# Fitting a nanobody to a MarR family regulator

How does a binder grip a surface that is part greasy, part polar and part charged? Nonpolar side chains need cover from water, while buried polar groups need partners to replace the water they lose. This site, on a MarR family transcriptional regulator from Actinomycetota, poses both problems across its helices and loops. All structures and binding effects here come from prediction, with none measured in a laboratory.

Target: MALDAQLTFADHMARFCARRYSYPPMVGRVLGYLAVCDSPAPTIAELSDALLASRSAIANAIATLESVGQVMRTRTAGERMDRISIDITSARGLGMDNAEYEELGALAREGLDVLRDAPPERRAVLSEIAAFTEFLTNRIPALYAEWQKEREVLIAAGEIPASPSEGPSA

Starting nanobody: QVQLQESGGGLVQAGGSLRLSCAASGYTFIIRVMGWYRQAPGKEREFVAAIRRNGRTYYADSVKGRFTISRDNAKNTVYLQMNSLKPEDTAVYYCAAGSGFMGMLDYWGQGTQVTVSS

Folding the sequences together gives this model.
Amino acid sequence: MALDAQLTFADHMARFCARRYSYPPMVGRVLGYLAVCDSPAPTIAELSDALLASRSAIANAIATLESVGQVMRTRTAGERMDRISIDITSARGLGMDNAEYEELGALAREGLDVLRDAPPERRAVLSEIAAFTEFLTNRIPALYAEWQKEREVLIAAGEIPASPSEGPSA
Amino acid sequence: QVQLQESGGGLVQAGGSLRLSCAASGYTFIIRVMGWYRQAPGKEREFVAAIRRNGRTYYADSVKGRFTISRDNAKNTVYLQMNSLKPEDTAVYYCAAGSGFMGMLDYWGQGTQVTVSS
Repeated sequence: MALDAQLTFADHMARFCARRYSYPPMVGRVLGYLAVCDSPAPTIAELSDALLASRSAIANAIATLESVGQVMRTRTAGERMDRISIDITSARGLGMDNAEYEELGALAREGLDVLRDAPPERRAVLSEIAAFTEFLTNRIPALYAEWQKEREVLIAAGEIPASPSEGPSA
Repeated sequence: QVQLQESGGGLVQAGGSLRLSCAASGYTFIIRVMGWYRQAPGKEREFVAAIRRNGRTYYADSVKGRFTISRDNAKNTVYLQMNSLKPEDTAVYYCAAGSGFMGMLDYWGQGTQVTVSS
């Protein structure tokens, strides 16, 4: 009965992910169940039992989620099976990471050096990319700082719980 | 927008090898991960392999040691080298790509048929 509501949510997540991103249904089902299940880090066997799916189907869905940075595997010493958890560190900051835009900008500028003697129209695509990535790398730190201030307000208001690693200062 | 074009599918005997290619075009600078999925008749689409922009690779257990994913950054192209092919590898293989934002897989190719005869 408590598990029934968790499975219903997992199915809604499965439908959302399949519709919006064309994921196989098990991918969104695993992600949704991980978000609401009682264990903070279930094993593949526990997920298989809960979702009534083969261990191979669960493992395959987890590989998708790992490849896109949404879950991670951890292994406790002495255990043969990994434990699976949502990677909140990845979710919190990956969209705001400057390193990838800085790398793309550097690559675009490398290409513009190859085209140093070319007419402007031949340089247009790489010039646009270099300018856009420069704009993003200049703006993303400030946007992330704005989010951190808002997040602190939400934590203080009780709308987001403080994580154990952040302490109670918010 | 991002467009994905697969190539390299075909018929091969068990034990043989095949190399798939997936070329990305359009707004490719937003791609953080590219990979391969496959769908056999009557089965759900399943993960095969993926490679992130930083070069980290991921494989389904059923293909580890036999398949190798790689990337040519200059061409925005991802390759799947498939060795020691088995009849169970017969499927339509789809290329997929995810944007960097939130890690979502939001681009798919049309698919290429791989048939492994016994």

Numbering runs sequentially along each chain, without an antibody numbering scheme. Residues belong to the nanobody unless marked as the target's. Each variant is built on, and compared with, the best design so far.

1. Are Y58->F and L105->K likely to harm binding? Result: yes, the predicted harm is large. Y58 in CDR2 lies against target E66 and S67, and L105 in CDR3 against target Y23 and V68. The variant has no reliable pose. Lysine may fit poorly between those largely nonpolar neighbors, though the edits are not tested separately.

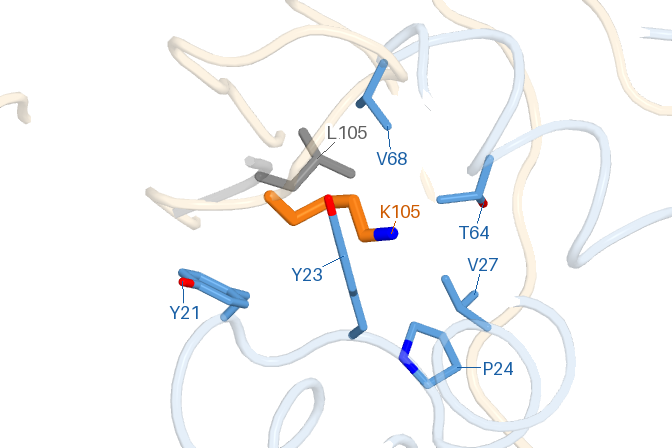
L105->K, overlaid on the earlier pose near target Y23 and V68, with the old side chain gray, the new one orange and target residues blue. The close-ups each come from a single predicted structure, whose polar contacts are dashed; the text follows the consensus of the predictions, so the two can differ.

2. Do Y58->N and M104->V weaken the interaction? Result: yes, it is predicted to weaken greatly. No trustworthy complex emerges. Asparagine removes the ring lying on target E66 and S67, while valine is shorter than the CDR3 methionine that reaches target Y21. Either could cost useful packing.

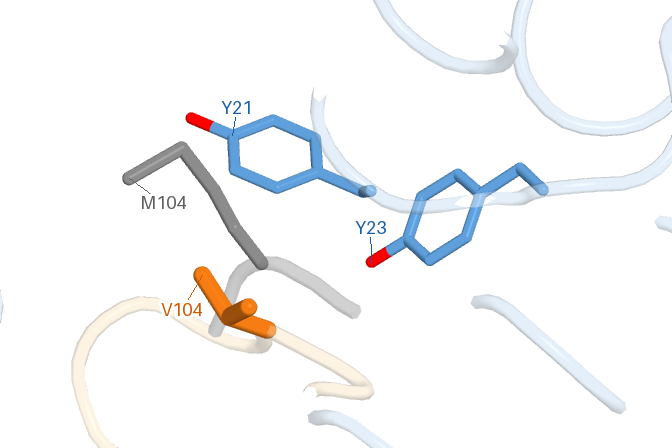
M104->V beside target Y21 and Y23.

3. Do V33->M and L105->F make the association less stable? Result: yes, far less stable in the model. V33 in CDR1 only grazes target S67 and V68, and L105 also meets target V68. Enlarging both may crowd this patch, but there is no dependable pose to check.

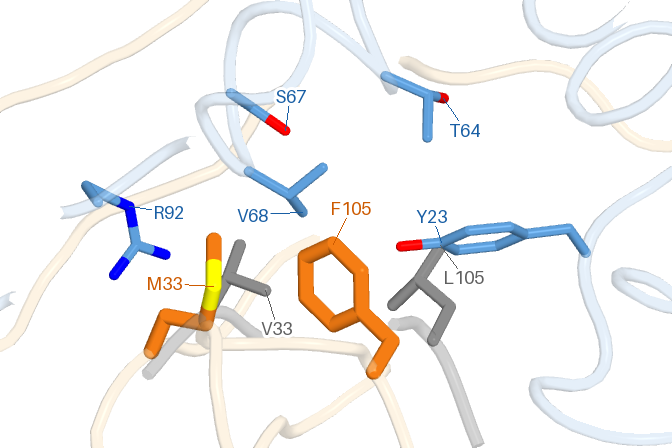
V33->M and L105->F near target Y23, S67 and V68.

4. Are R32->Y and L105->F likely to harm binding? Result: no, they are likely neutral. CDR1 loses its salt bridge to target E100. F105 packs against target Y23, T64 and V68 and makes a backbone hydrogen bond to target Y23, so gains may offset losses. The ring can evidently fit, which casts suspicion on V33->M or the pairing in variant 3. Neither edit is kept.

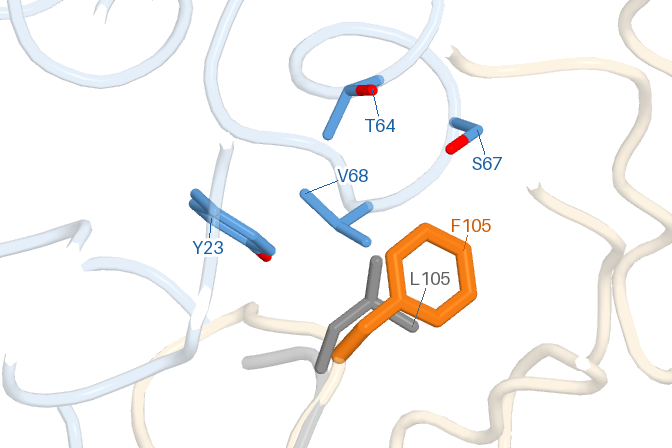
L105->F among target Y23, T64 and V68, with the old binder overlaid on the new pose.

5. Do Y58->F, G98->F and D106->L weaken the interaction? Result: no, it is predicted to tighten. F58 keeps the tyrosine's contacts. In CDR3, two positions with no steady contact now engage: F98 covers target V68, while L106 packs against target S22 and Y23 and forms a backbone-to-backbone hydrogen bond with target Y21. Framework W108 also reaches target S22 and P24. Extra nonpolar burial plausibly helps, though the credit cannot be divided. All three edits carry forward.

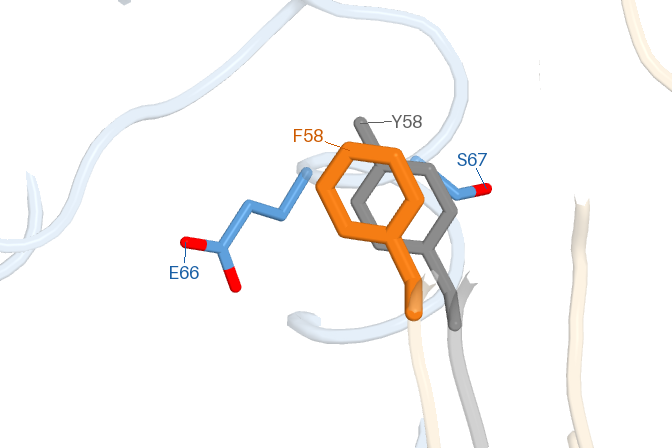
Y58->F beside target E66 and S67.

6. Do R32->M, F58->H and M104->H make the association less stable? Result: yes, its computed stability falls. In the best design so far, R32 forms salt bridges with target D97 and E100 and a hydrogen bond to the target L94 backbone. Methionine trades these for packing on target L104. H58 touches only target S67, and H104 leaves target Y21 for target V68 and Q70. The new contacts apparently fail to repay the losses.

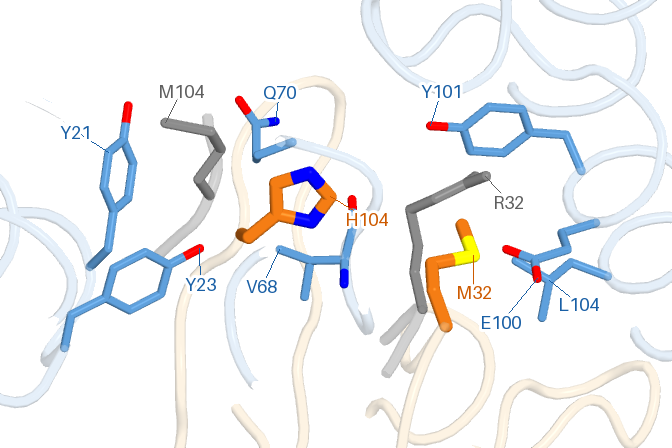
R32->M and M104->H near target Y21, V68, Q70, E100 and L104.

7. Are F98->G, F101->W and L106->A likely to harm binding? Result: no, little change is predicted. Positions 98 and 106 lose their hold on the target, as does W108. Meanwhile W101 in CDR3 gains a contact with target G95, M102 reaches target L94, and L105 meets target V68. The loop seems able to redistribute its packing. The edits are not kept.

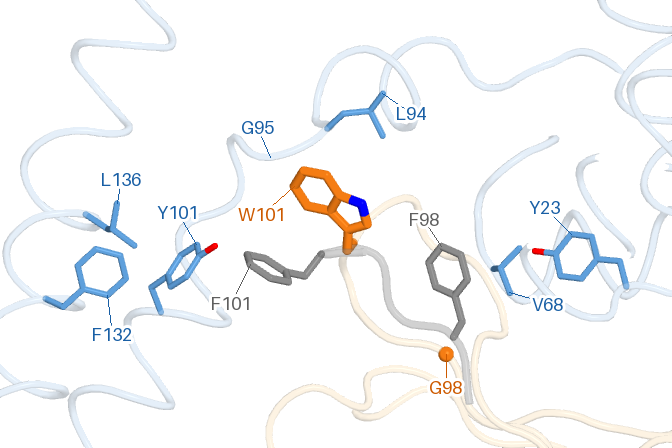
F98->G and F101->W near target V68, L94 and G95.

8. Do F98->W, L105->P and L106->A weaken the interaction? Result: yes, the predicted weakening is severe, with no credible pose. Tryptophan adds bulk at target V68, and alanine trims the side chain against target S22 and Y23. L105 only brushes target R20 and Y21, but proline restricts the backbone and could distort CDR3. Since variant 7 tolerates A106, the other edits or the combination look more suspect.

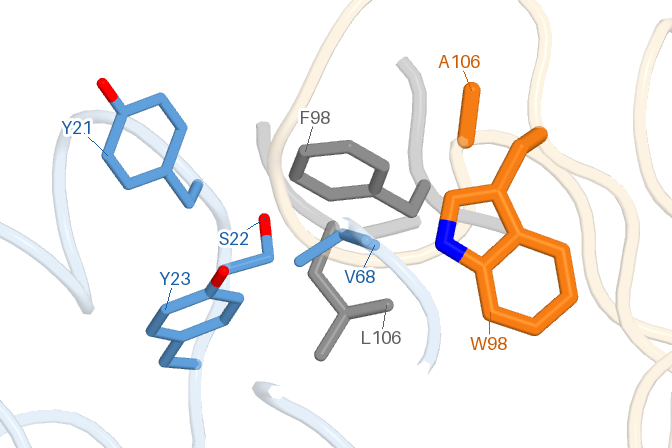
F98->W and L106->A near target Y21, S22, Y23 and V68.

9. Do F29->L, R32->F and R52->S make the association less stable? Result: yes, it is expected to be much less stable. F29 in CDR1 rests on target L104, R32 pairs with target D97 and E100, and R52 in CDR2 hydrogen-bonds to the backbone of target E66 and S67. Disturbing all these together may be too much, and the model finds no convincing placement.

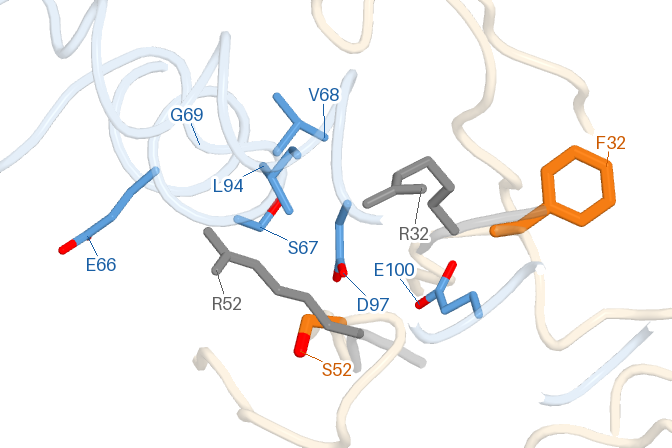
R32->F and R52->S, overlaid on the earlier pose near target E66, S67, D97 and E100.

10. Are F29->L and F58->W likely to harm binding? Result: no, the predicted effect is about neutral. L29 leaves target L104 and only skims target E103. W58 covers target E66 and S67 as phenylalanine does, suggesting room for a larger ring. Framework F47 loses some contacts while V33 and M102 gain others. Neither edit is kept.

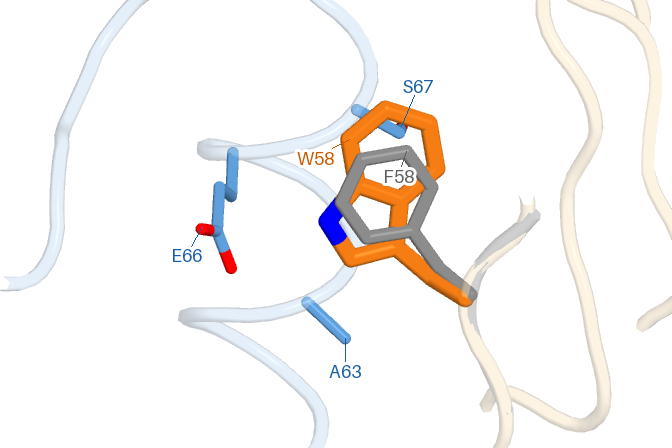
F58->W beside target A63, E66 and S67, with the old binder overlaid on the new pose.

11. Do R32->K and L105->R weaken the interaction? Result: no, the model favors a tighter interaction. K32 keeps the salt bridge to target E100 but gives up target D97 and L94. R105 turns a marginal contact into packing on target Y21 and a hydrogen bond to the target R20 backbone. Arginine suits both jobs, with a nonpolar stem and a hydrogen-donating tip. It may succeed where variant 1's lysine does not because of that tip or the altered CDR3 around it. Both edits carry forward.

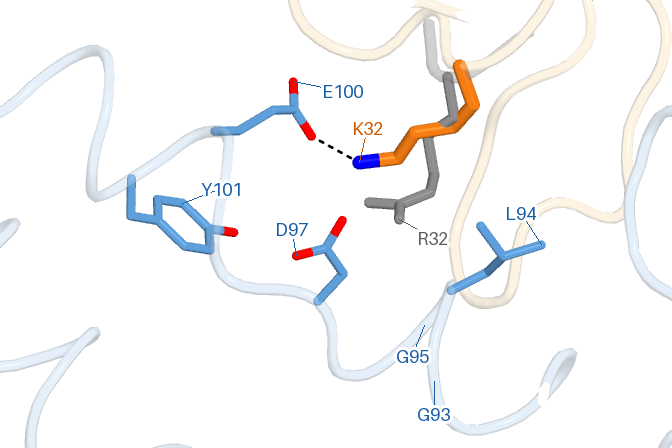
R32->K near target L94, D97 and E100.

12. Do A50->E, R52->L and R105->L make the association less stable? Result: yes, predicted stability drops sharply, and no pose is reliable. The leucines cannot replace the arginines' hydrogen bonds to the backbone of target E66, S67 and R20. A50 in CDR2 lies just against target S67, where glutamate might bury an unpaired charge.

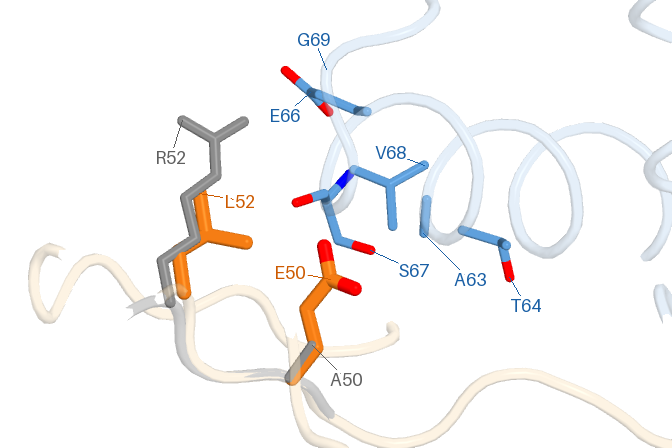
A50->E and R52->L, overlaid on the earlier pose near target E66 and S67.

13. Are F29->W and G103->S likely to harm binding? Result: no, they are likely neutral. W29 packs against target E100 and L104, where F29 now only grazes the glutamate. Position 103 in CDR3 has no steady contact either way, and framework E44 loses touch with target P24, P25 and M26. The larger ring brings no evident net gain, and neither edit is kept.

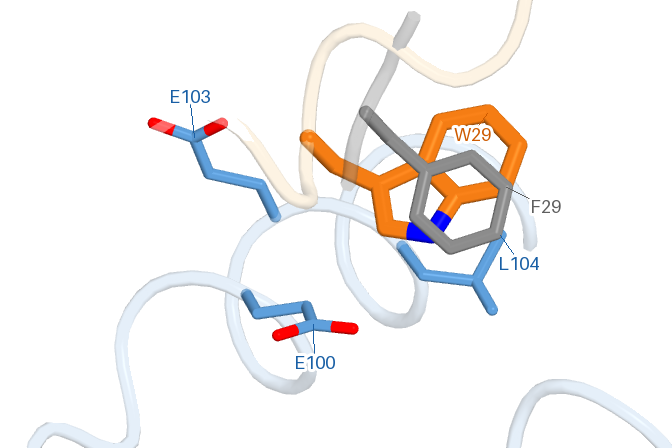
F29->W near target E100, E103 and L104.

14. Do F58->Y, F98->D and L106->F weaken the interaction? Result: yes, it is predicted to weaken. Y58 keeps the same neighbors, and F106 extends its packing to target S22, T64 and V68. But D98 loses target Y23 and puts a charge against nonpolar target V68, a plausible cost. E44 also loses its contacts.

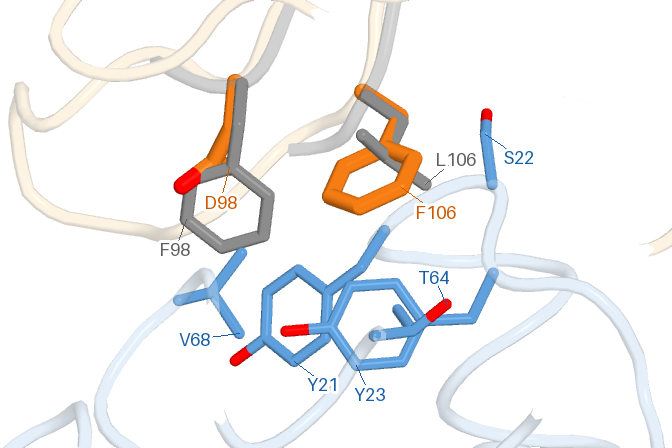
F98->D and L106->F near target Y23, T64 and V68, with the old binder overlaid on the new pose.

15. Do A50->G, R52->T and F101->Y make the association less stable? Result: no, computed stability is about the same. Positions 50 and 52 lose contact with the target, while the nanobody's Y101 gains packing on target E100 and Y101. That may compensate, and it suggests R52's hydrogen bonds are not indispensable. The edits are not kept.

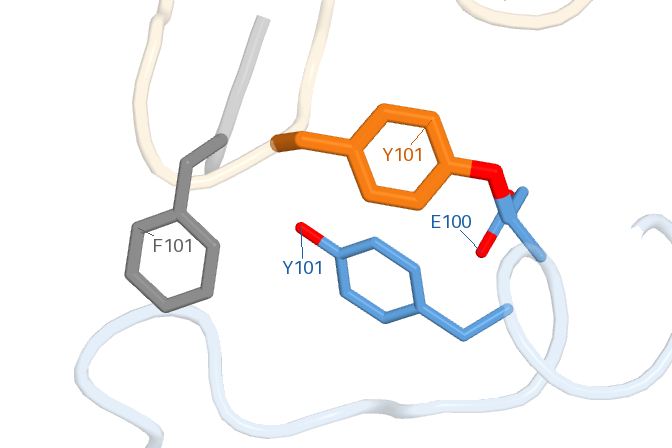
F101->Y beside target E100 and Y101, with the old binder overlaid on the new pose.

16. Are I30->L and L106->I likely to harm binding? Result: no, the prediction is essentially unchanged. Both swap one nonpolar isomer for another. Position 30 in CDR1 still just brushes target E100. I106 retains the backbone bond to target Y21 and packing on target Y23, adding target S22, while E44's contacts disappear. Neither edit is kept.

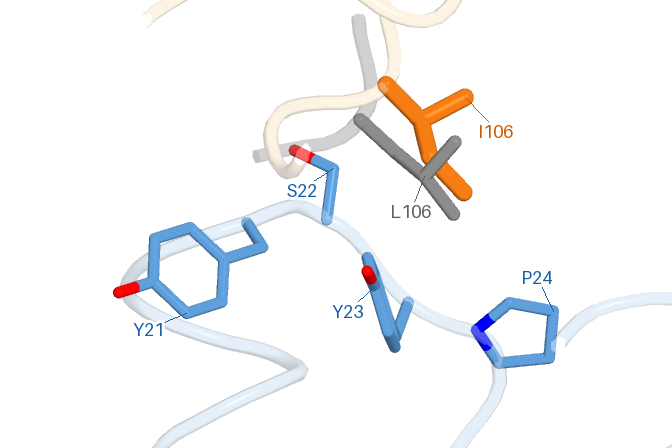
L106->I beside target Y21, S22 and Y23.

17. Do I30->S and G103->D weaken the interaction? Result: no, it is predicted to tighten. S30 settles against target E100, which isoleucine only grazes, and a small polar group may suit that charged neighbor better. D103 makes no steady contact, and F98 loses target Y23, so the contacts explain little of the gain. Both edits carry forward.

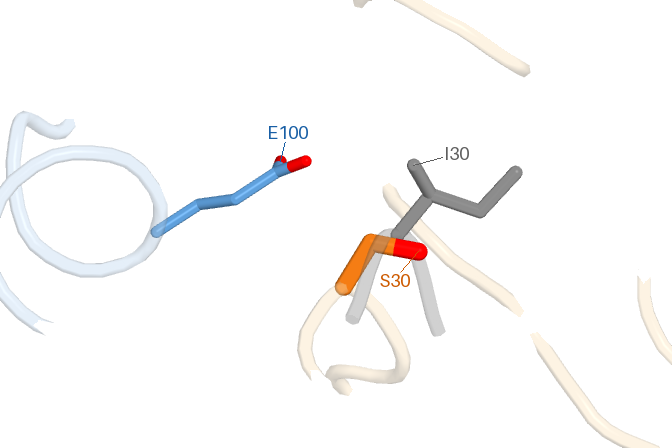
I30->S beside target E100.

18. Do K32->R and L106->I make the association less stable? Result: no, modelled stability is about the same. The pose shifts. R32 keeps the salt bridge to target E100 and adds hydrogen bonds to target Y101 and the target L94 backbone, while I106 preserves leucine's contacts. More contacts need not mean better predicted binding, and neither edit is kept.

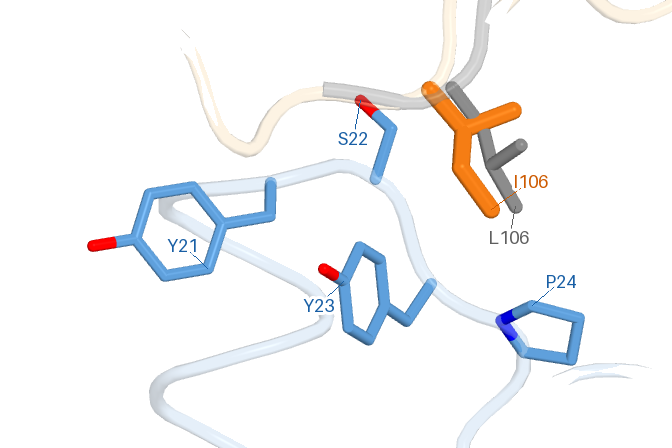
L106->I near target Y21, Y23 and P24.

The best design overall is variant 17, carrying I30->S, R32->K, Y58->F, G98->F, G103->D, L105->R and D106->L. It is predicted to bind far better than the starting nanobody, although confidence in its interface is only moderate.

Final nanobody: QVQLQESGGGLVQAGGSLRLSCAASGYTFSIKVMGWYRQAPGKEREFVAAIRRNGRTFYADSVKGRFTISRDNAKNTVYLQMNSLKPEDTAVYYCAAFSGFMDMRLYWGQGTQVTVSS

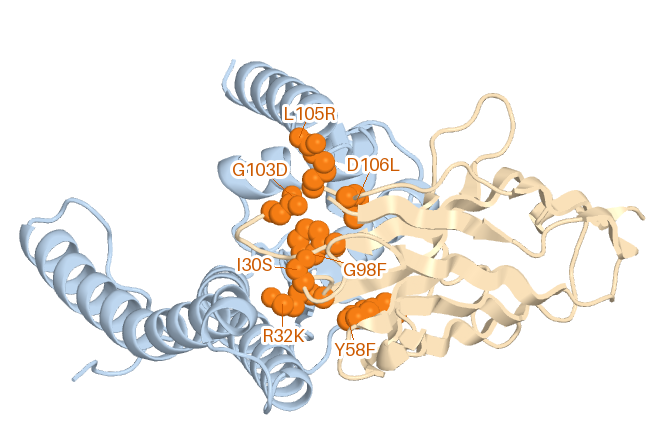
The final complex, with the target pale blue, the binder pale orange and side chains that differ from the start as orange spheres.

What does this target want? The predictions favor a CDR3 that follows target residues 20 to 24, combining packing with backbone hydrogen bonds. That means methionine at 104, arginine at 105 and a nonpolar side chain such as leucine or isoleucine at 106, supported by W108 and by phenylalanine at 98 over target V68.

Along the target helix from N60 to S67, they favor framework Y37 and F47, with phenylalanine, tyrosine or tryptophan at 58. R52 supplies hydrogen bonds, though one variant manages without it. Near target E100 and E103, they favor positive charge at 32 and 53, alongside serine at 30 and packing from F29.

The predictions argue against aspartate at 98, proline at 105, added bulk or charge at 33 and 50, and removing several established contacts together. Every variant combines edits, so these preferences are firmer for the combinations than for any single residue.